# Variants of a minibinder against an Ltp-like HTH protein

The target is the putative host cell surface-exposed lipoprotein Ltp-like HTH region domain-containing protein.

Target sequence: MQPGSTVSQRNAVRSAEQYLDYSAFSRQGLIEQLEYEGFSTADATFAVDTITVDWNAQAAKAAKAYLDYSAFSRSGLIEQLEYEGYTPAQAAYGAAAAGL

Starting binder sequence: SNNMTRAELEALKEDTKSTIVKAEEMLPKLKKTKAELKAAIAEAAGEDVMVLASKLMTVKQTIRFFDYYYPRYKALLVETKEALAQ

This is the structural model for those sequences.
Amino acid sequence: MQPGSTVSQRNAVRSAEQYLDYSAFSRQGLIEQLEYEGFSTADATFAVDTITVDWNAQAAKAAKAYLDYSAFSRSGLIEQLEYEGYTPAQAAYGAAAAGL
Amino acid sequence: SNNMTRAELEALKEDTKSTIVKAEEMLPKLKKTKAELKAAIAEAAGEDVMVLASKLMTVKQTIRFFDYYYPRYKALLVETKEALAQ
């Protein structure tokens, strides 16, 4: 818990952690998910940047999940990951981790 | 790019056609899976809801990816065919 945080900021952190327990997210995707839940952009950004996240591991988890529902070429999987907000480096990492 | 060789344009055409066919084949299957996951969530309890919601999120992301790229691949195919007709 960060000293000086607001109740809204602490709730955003808890919500972000709960989302990550069950799904992969890019940084931007997690911010957008919190905004959908009603958190301000400032509180959502604070929460996502406060927690420690291995974004490469998130890209890998996402890549493997996408392959459960569609076959992708390496370039197609990278495009999917980038479309969802992973950086080019994270997307390349995720595709490689998924075996492409 | 407008500097592609004829061989490169033919390859792009075939890749684009393949991608369009794949999107047309996959989208109905994904939409069916989406509907099944929503139904399963309505009957689930506890941690099962969260696991199913995660799967639903993955399927929804894949649908929006194909929805975004499908018209762009359709347009690319037209452009590629026009370039080959020169």

All structures and effects on binding here are computed predictions, plausible but unmeasured.

## Q to S at position 61

Following the change of Q to S at position 61, the complex shows severely impaired predicted binding. On the binder's second helix, Q61 hydrogen-bonds to target Y66 and rests against Y66 and E84. Serine is probably too short to reach them, and the variant cannot be placed reliably on the target.

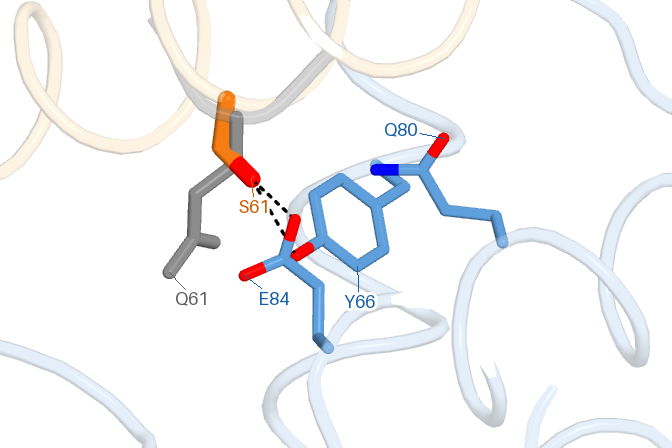
Q to S at position 61, with the old side chain gray, the new one orange, and target Y66, Q80 and E84 blue. The close-ups each come from a single predicted structure, whose polar contacts are dashed; the description keeps to bonds found in a majority of the models.

## F to I at position 65

The sequence containing F to I at position 65 is predicted to bind far more loosely. The second-helix ring lies against target F72, E79, Q80 and Y83. Isoleucine yields no dependable binding arrangement, perhaps because it cannot cover so broad a patch.

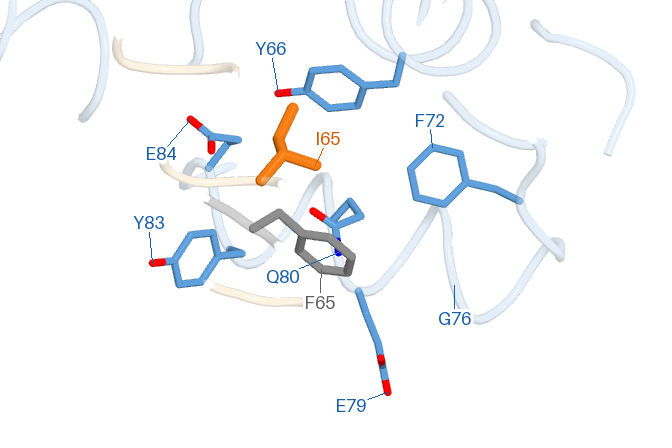
F to I at position 65, amid target F72, E79, Q80 and Y83.

## M to L at position 50

The variant with M to L at position 50 is dropped, as its computed binding is worse. Both side chains meet target Y22 from the second helix, but binder T33 loses target Y69 and binder M57 loses target S23. Branched leucine may shift how the binder sits.

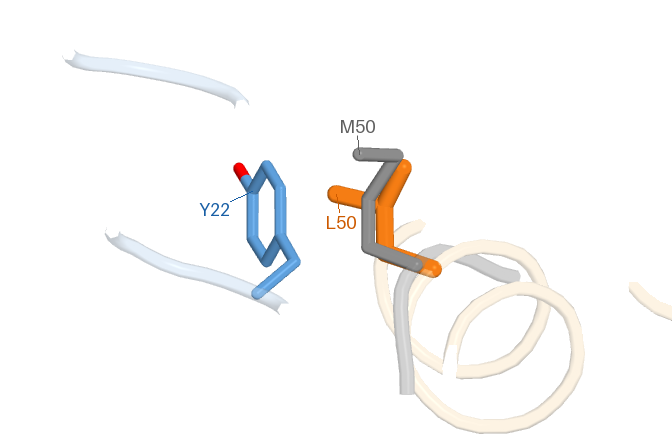
M to L at position 50, beside target Y22.

## K to N at position 22

With K to N at position 22, predicted binding improves. Either residue hydrogen-bonds from the first helix to the backbone of target A71, so the contacts do not explain the gain. This variant becomes the parent sequence.

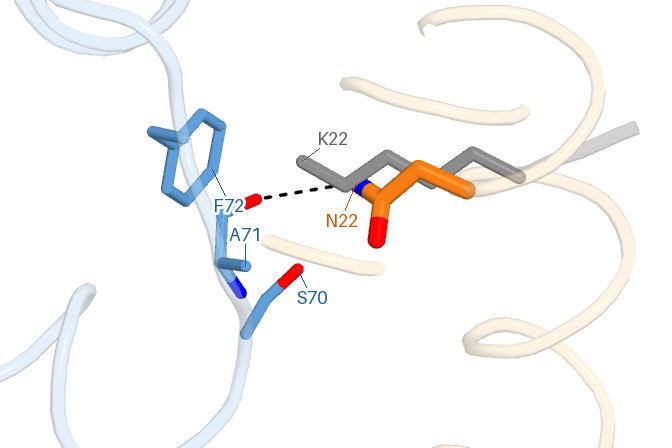
K to N at position 22, near target S70, A71 and F72.

## S to I at position 54

Set against the parent sequence, S to I at position 54 gives far inferior modelled binding. Binder S54, on the second helix, nestles against target Y22 and hydrogen-bonds to its backbone and to target S23. Isoleucine adds bulk and lacks the hydroxyl, which may be why no convincing complex emerges.

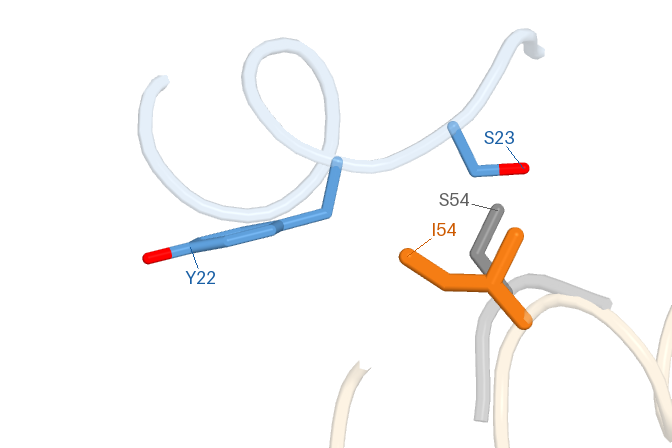
S to I at position 54, beside target Y22 and S23.

## S to T at position 54

According to the prediction, S to T at position 54 likely diminishes binding greatly. Threonine keeps both hydrogen bonds and also presses against target S23, so a hydroxyl alone is not enough. Threonine and isoleucine both branch next to the backbone, suggesting that this spot has too little room for either.

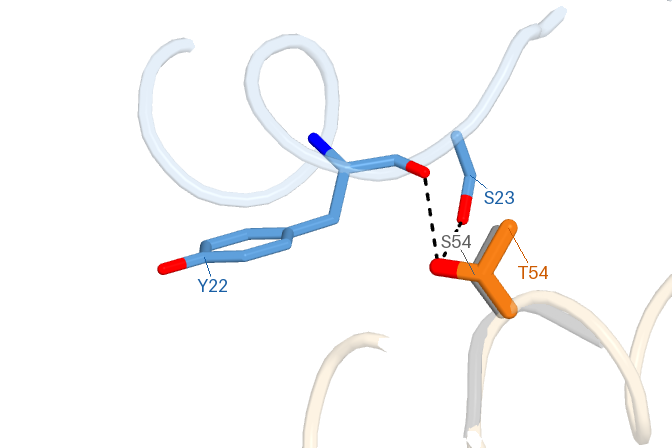
S to T at position 54, beside target Y22 and S23.

## T to N at position 19

Following T to N at position 19, the complex shows improved predicted binding. Threonine on the first helix makes no consistent target contact, whereas asparagine grazes target S73, S75 and E79. Its longer-reaching amide plausibly suits this polar patch. The change joins N22 in the parent sequence.

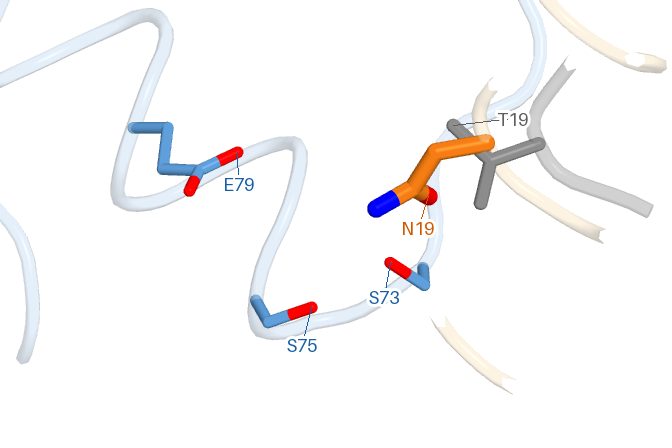
T to N at position 19, near target S73, S75 and E79.

## K to L at position 55

The sequence containing K to L at position 55 is expected to bind much more loosely. Lysine and leucine both lean on target Y69 from the second helix, leaving the large loss unexplained by contacts.

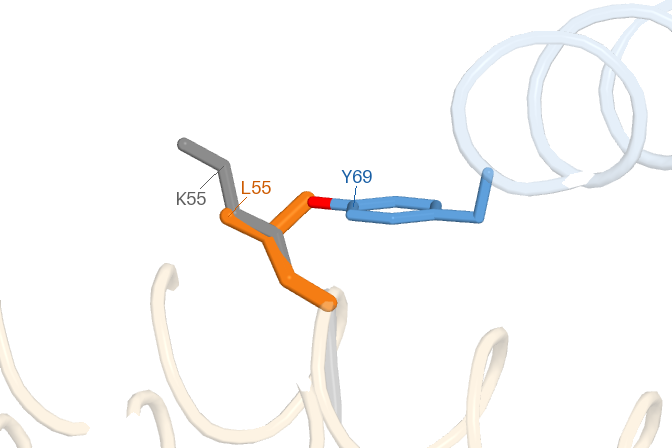
K to L at position 55, beside target Y69.

## V to F at position 51

The variant with V to F at position 51 brings no clear predicted gain or loss. The ring meets target Y22 just as valine does, so this second-helix position seems to tolerate bulk without rewarding it. The parent sequence keeps valine.

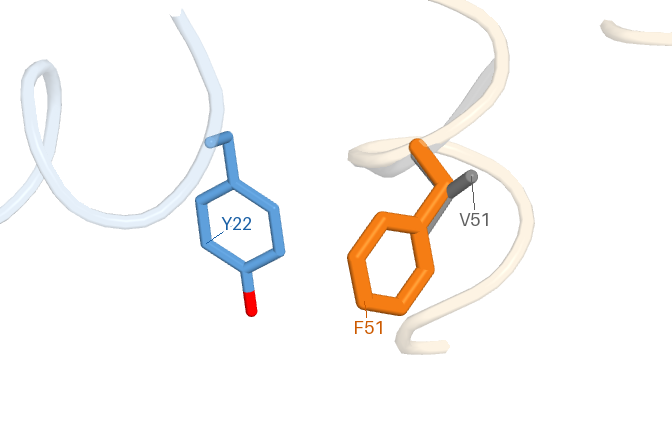
V to F at position 51, beside target Y22.

## M to Y at position 57

With M to Y at position 57, computed binding worsens sharply. Methionine on the second helix fits against target S23 and F25; tyrosine keeps F25, gives up S23 and hydrogen-bonds to target E84. Binder Q61 trades its hydrogen bond with target Y66 for a backbone hydrogen bond with target Q80. Binder T62 and R64 also lose target F72 and Y83, respectively. The rigid ring apparently disturbs more than its new bond repays.

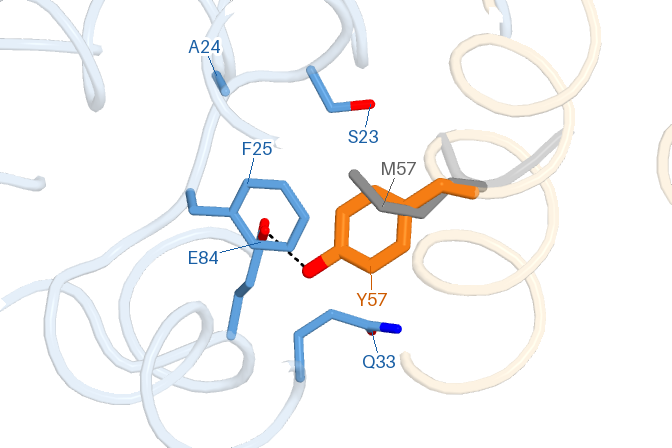
M to Y at position 57, among target S23, F25 and E84.

## E to A at position 47

Set against the parent sequence, E to A at position 47 is nearly indistinguishable in predicted binding. Glutamate on the second helix only brushes target Y22, and alanine makes no lasting contact, so there is probably little to lose. Glutamate stays.

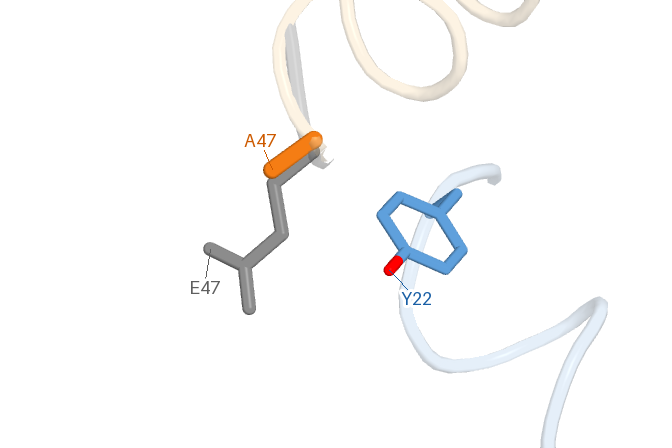
E to A at position 47, near target Y22.

## F to Q at position 65

The prediction is that F to Q at position 65 likely diminishes binding severely. Without the ring against target F72, E79, Q80 and Y83, the binder's placement again becomes uncertain. Neither an aliphatic nor a polar replacement serves, which points to a need for the flat aromatic surface.

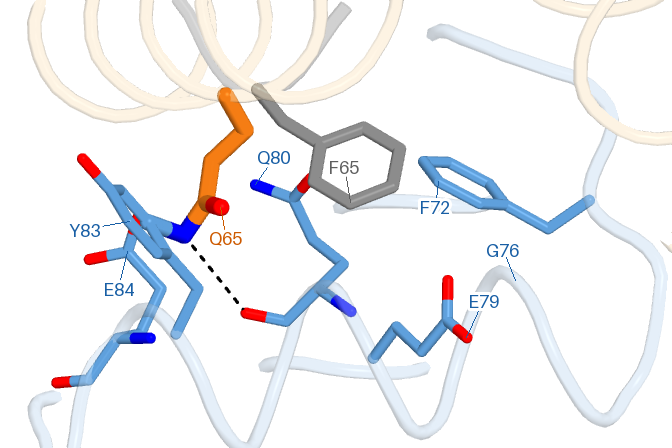
F to Q at position 65, amid target F72, E79, Q80 and Y83.

## R to W at position 64

Following R to W at position 64, the complex shows essentially unchanged modelled binding. Arginine on the second helix lies along target Y83 and forms a salt bridge with target E84; tryptophan merely skims Y83. Binder N19 and Q61 gain hydrogen bonds to target S75 and E84, respectively, while binder N22 loses its bond to target A71. These shifts may cancel out, and arginine is retained.

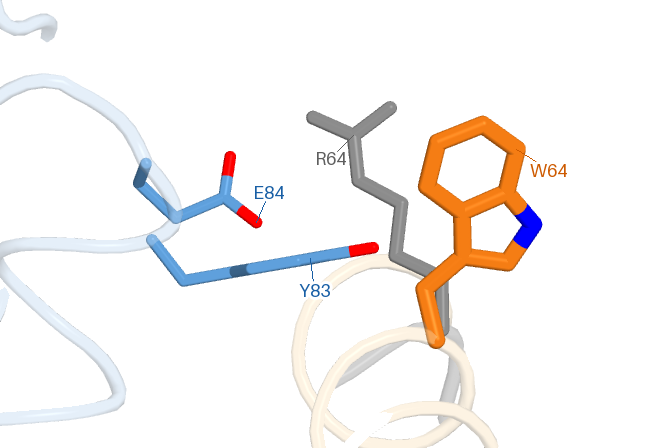
R to W at position 64, beside target Y83 and E84.

## M to G at position 26

The sequence containing M to G at position 26 is predicted to bind more tightly. Methionine on the first helix rests on target S70, which glycine hardly reaches. Binder N19 gains a hydrogen bond to target S75 and binder E47 settles against target Y22, although binder N22 loses its bond to the backbone of target A71. Glycine usually costs helix stability, but removing bulk here may let the binder seat better. The parent sequence takes on G26.

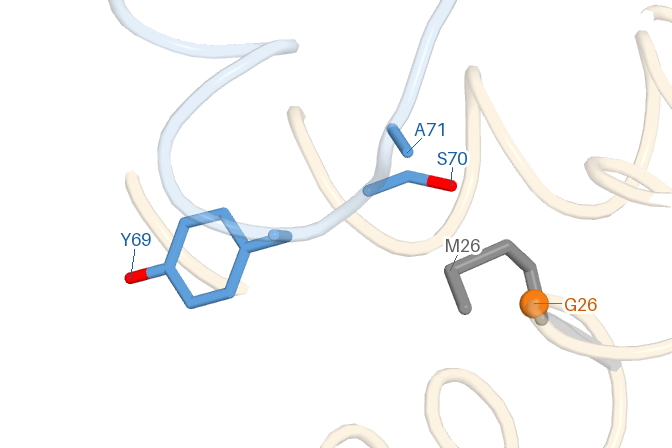
M to G at position 26, near target Y69, S70 and A71.

## T to L at position 58

The variant with T to L at position 58 comes out roughly even in computed binding. Threonine on the second helix touches target A65, Y66 and Y69, while leucine keeps A65 and Y66. Binder M57 loses target S23, but a new hydrogen bond from binder T62 to target Q80 may compensate. Threonine stays.

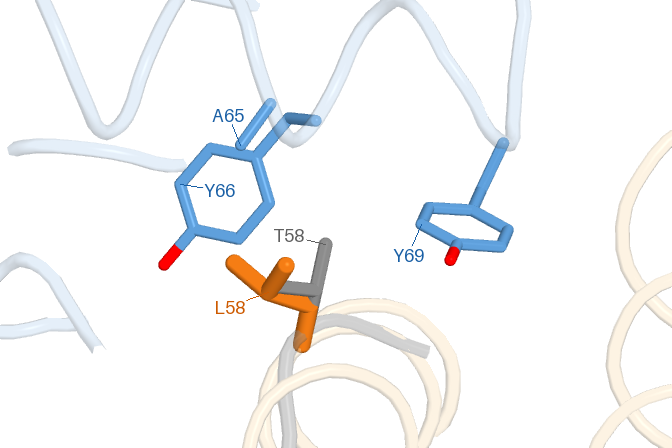
T to L at position 58, beside target A65, Y66 and Y69.

## K to G at position 55

With K to G at position 55, predicted binding holds about level. Contact with target Y69 fades, while binder L30 comes to rest on target S70. Lysine is kept but looks dispensable, so the earlier loss probably reflects something leucine introduces, such as an awkward shape.

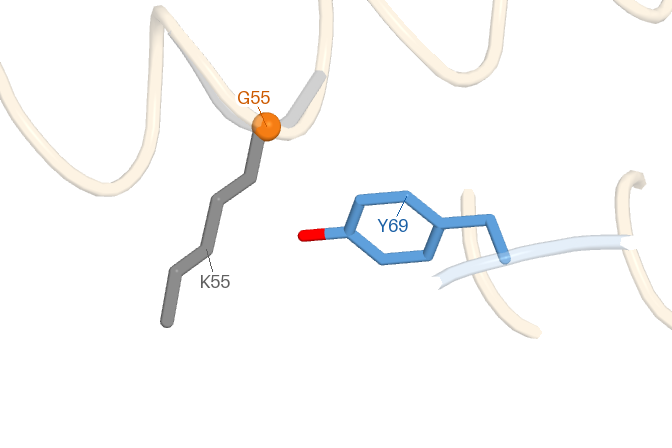
K to G at position 55, beside target Y69.

## N to D at position 22

Set against the parent sequence, N to D at position 22 gives much the same predicted binding. Aspartate lies against target A71, as asparagine does, and adds a hydrogen bond to the backbone of target S73. The cost of partly burying a charge may offset that bond. Asparagine remains.

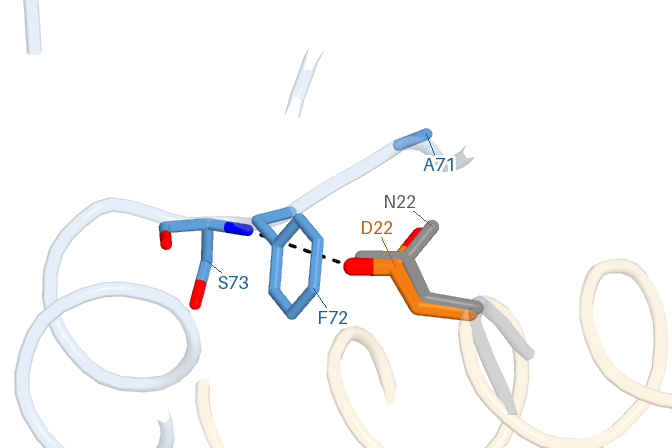
N to D at position 22, near target A71, F72 and S73.

## What this target wants from a binder

The best design combines T to N at position 19, K to N at position 22 and M to G at position 26. It is predicted to bind far better than the start, with a confidently modelled interface.

Final binder sequence: SNNMTRAELEALKEDTKSNIVNAEEGLPKLKKTKAELKAAIAEAAGEDVMVLASKLMTVKQTIRFFDYYYPRYKALLVETKEALAQ

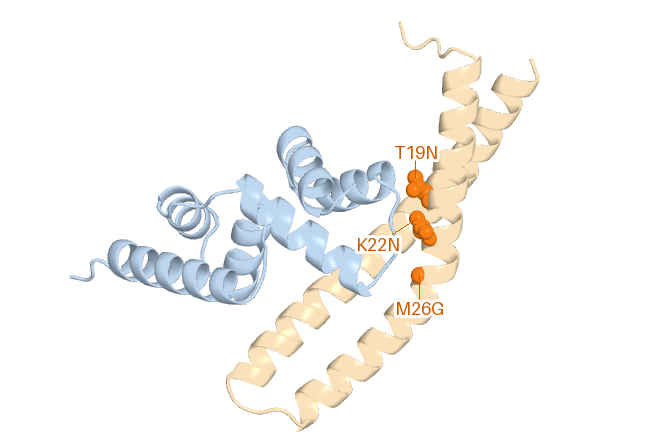
The final complex, with the target pale blue, the binder pale orange and the changed side chains as orange spheres.

The predictions favor an interface carried by the binder's second helix. They prefer a small serine at 54 for target Y22 and S23, a flexible methionine at 57 for target S23 and F25, a long amide at 61 for target Y66, and an aromatic ring at 65 for the patch around target F72 and Y83. On the first helix, they favor asparagine at 19 facing target S73 and S75, asparagine or aspartate at 22, and glycine over methionine at 26.

Binder positions 47, 51, 58 and 64 each tolerate the one replacement tried, and 55 accepts glycine. The predictions argue against branching at 54, leucine at 50 or 55, tyrosine at 57, shortening 61 to serine and removing the ring at 65.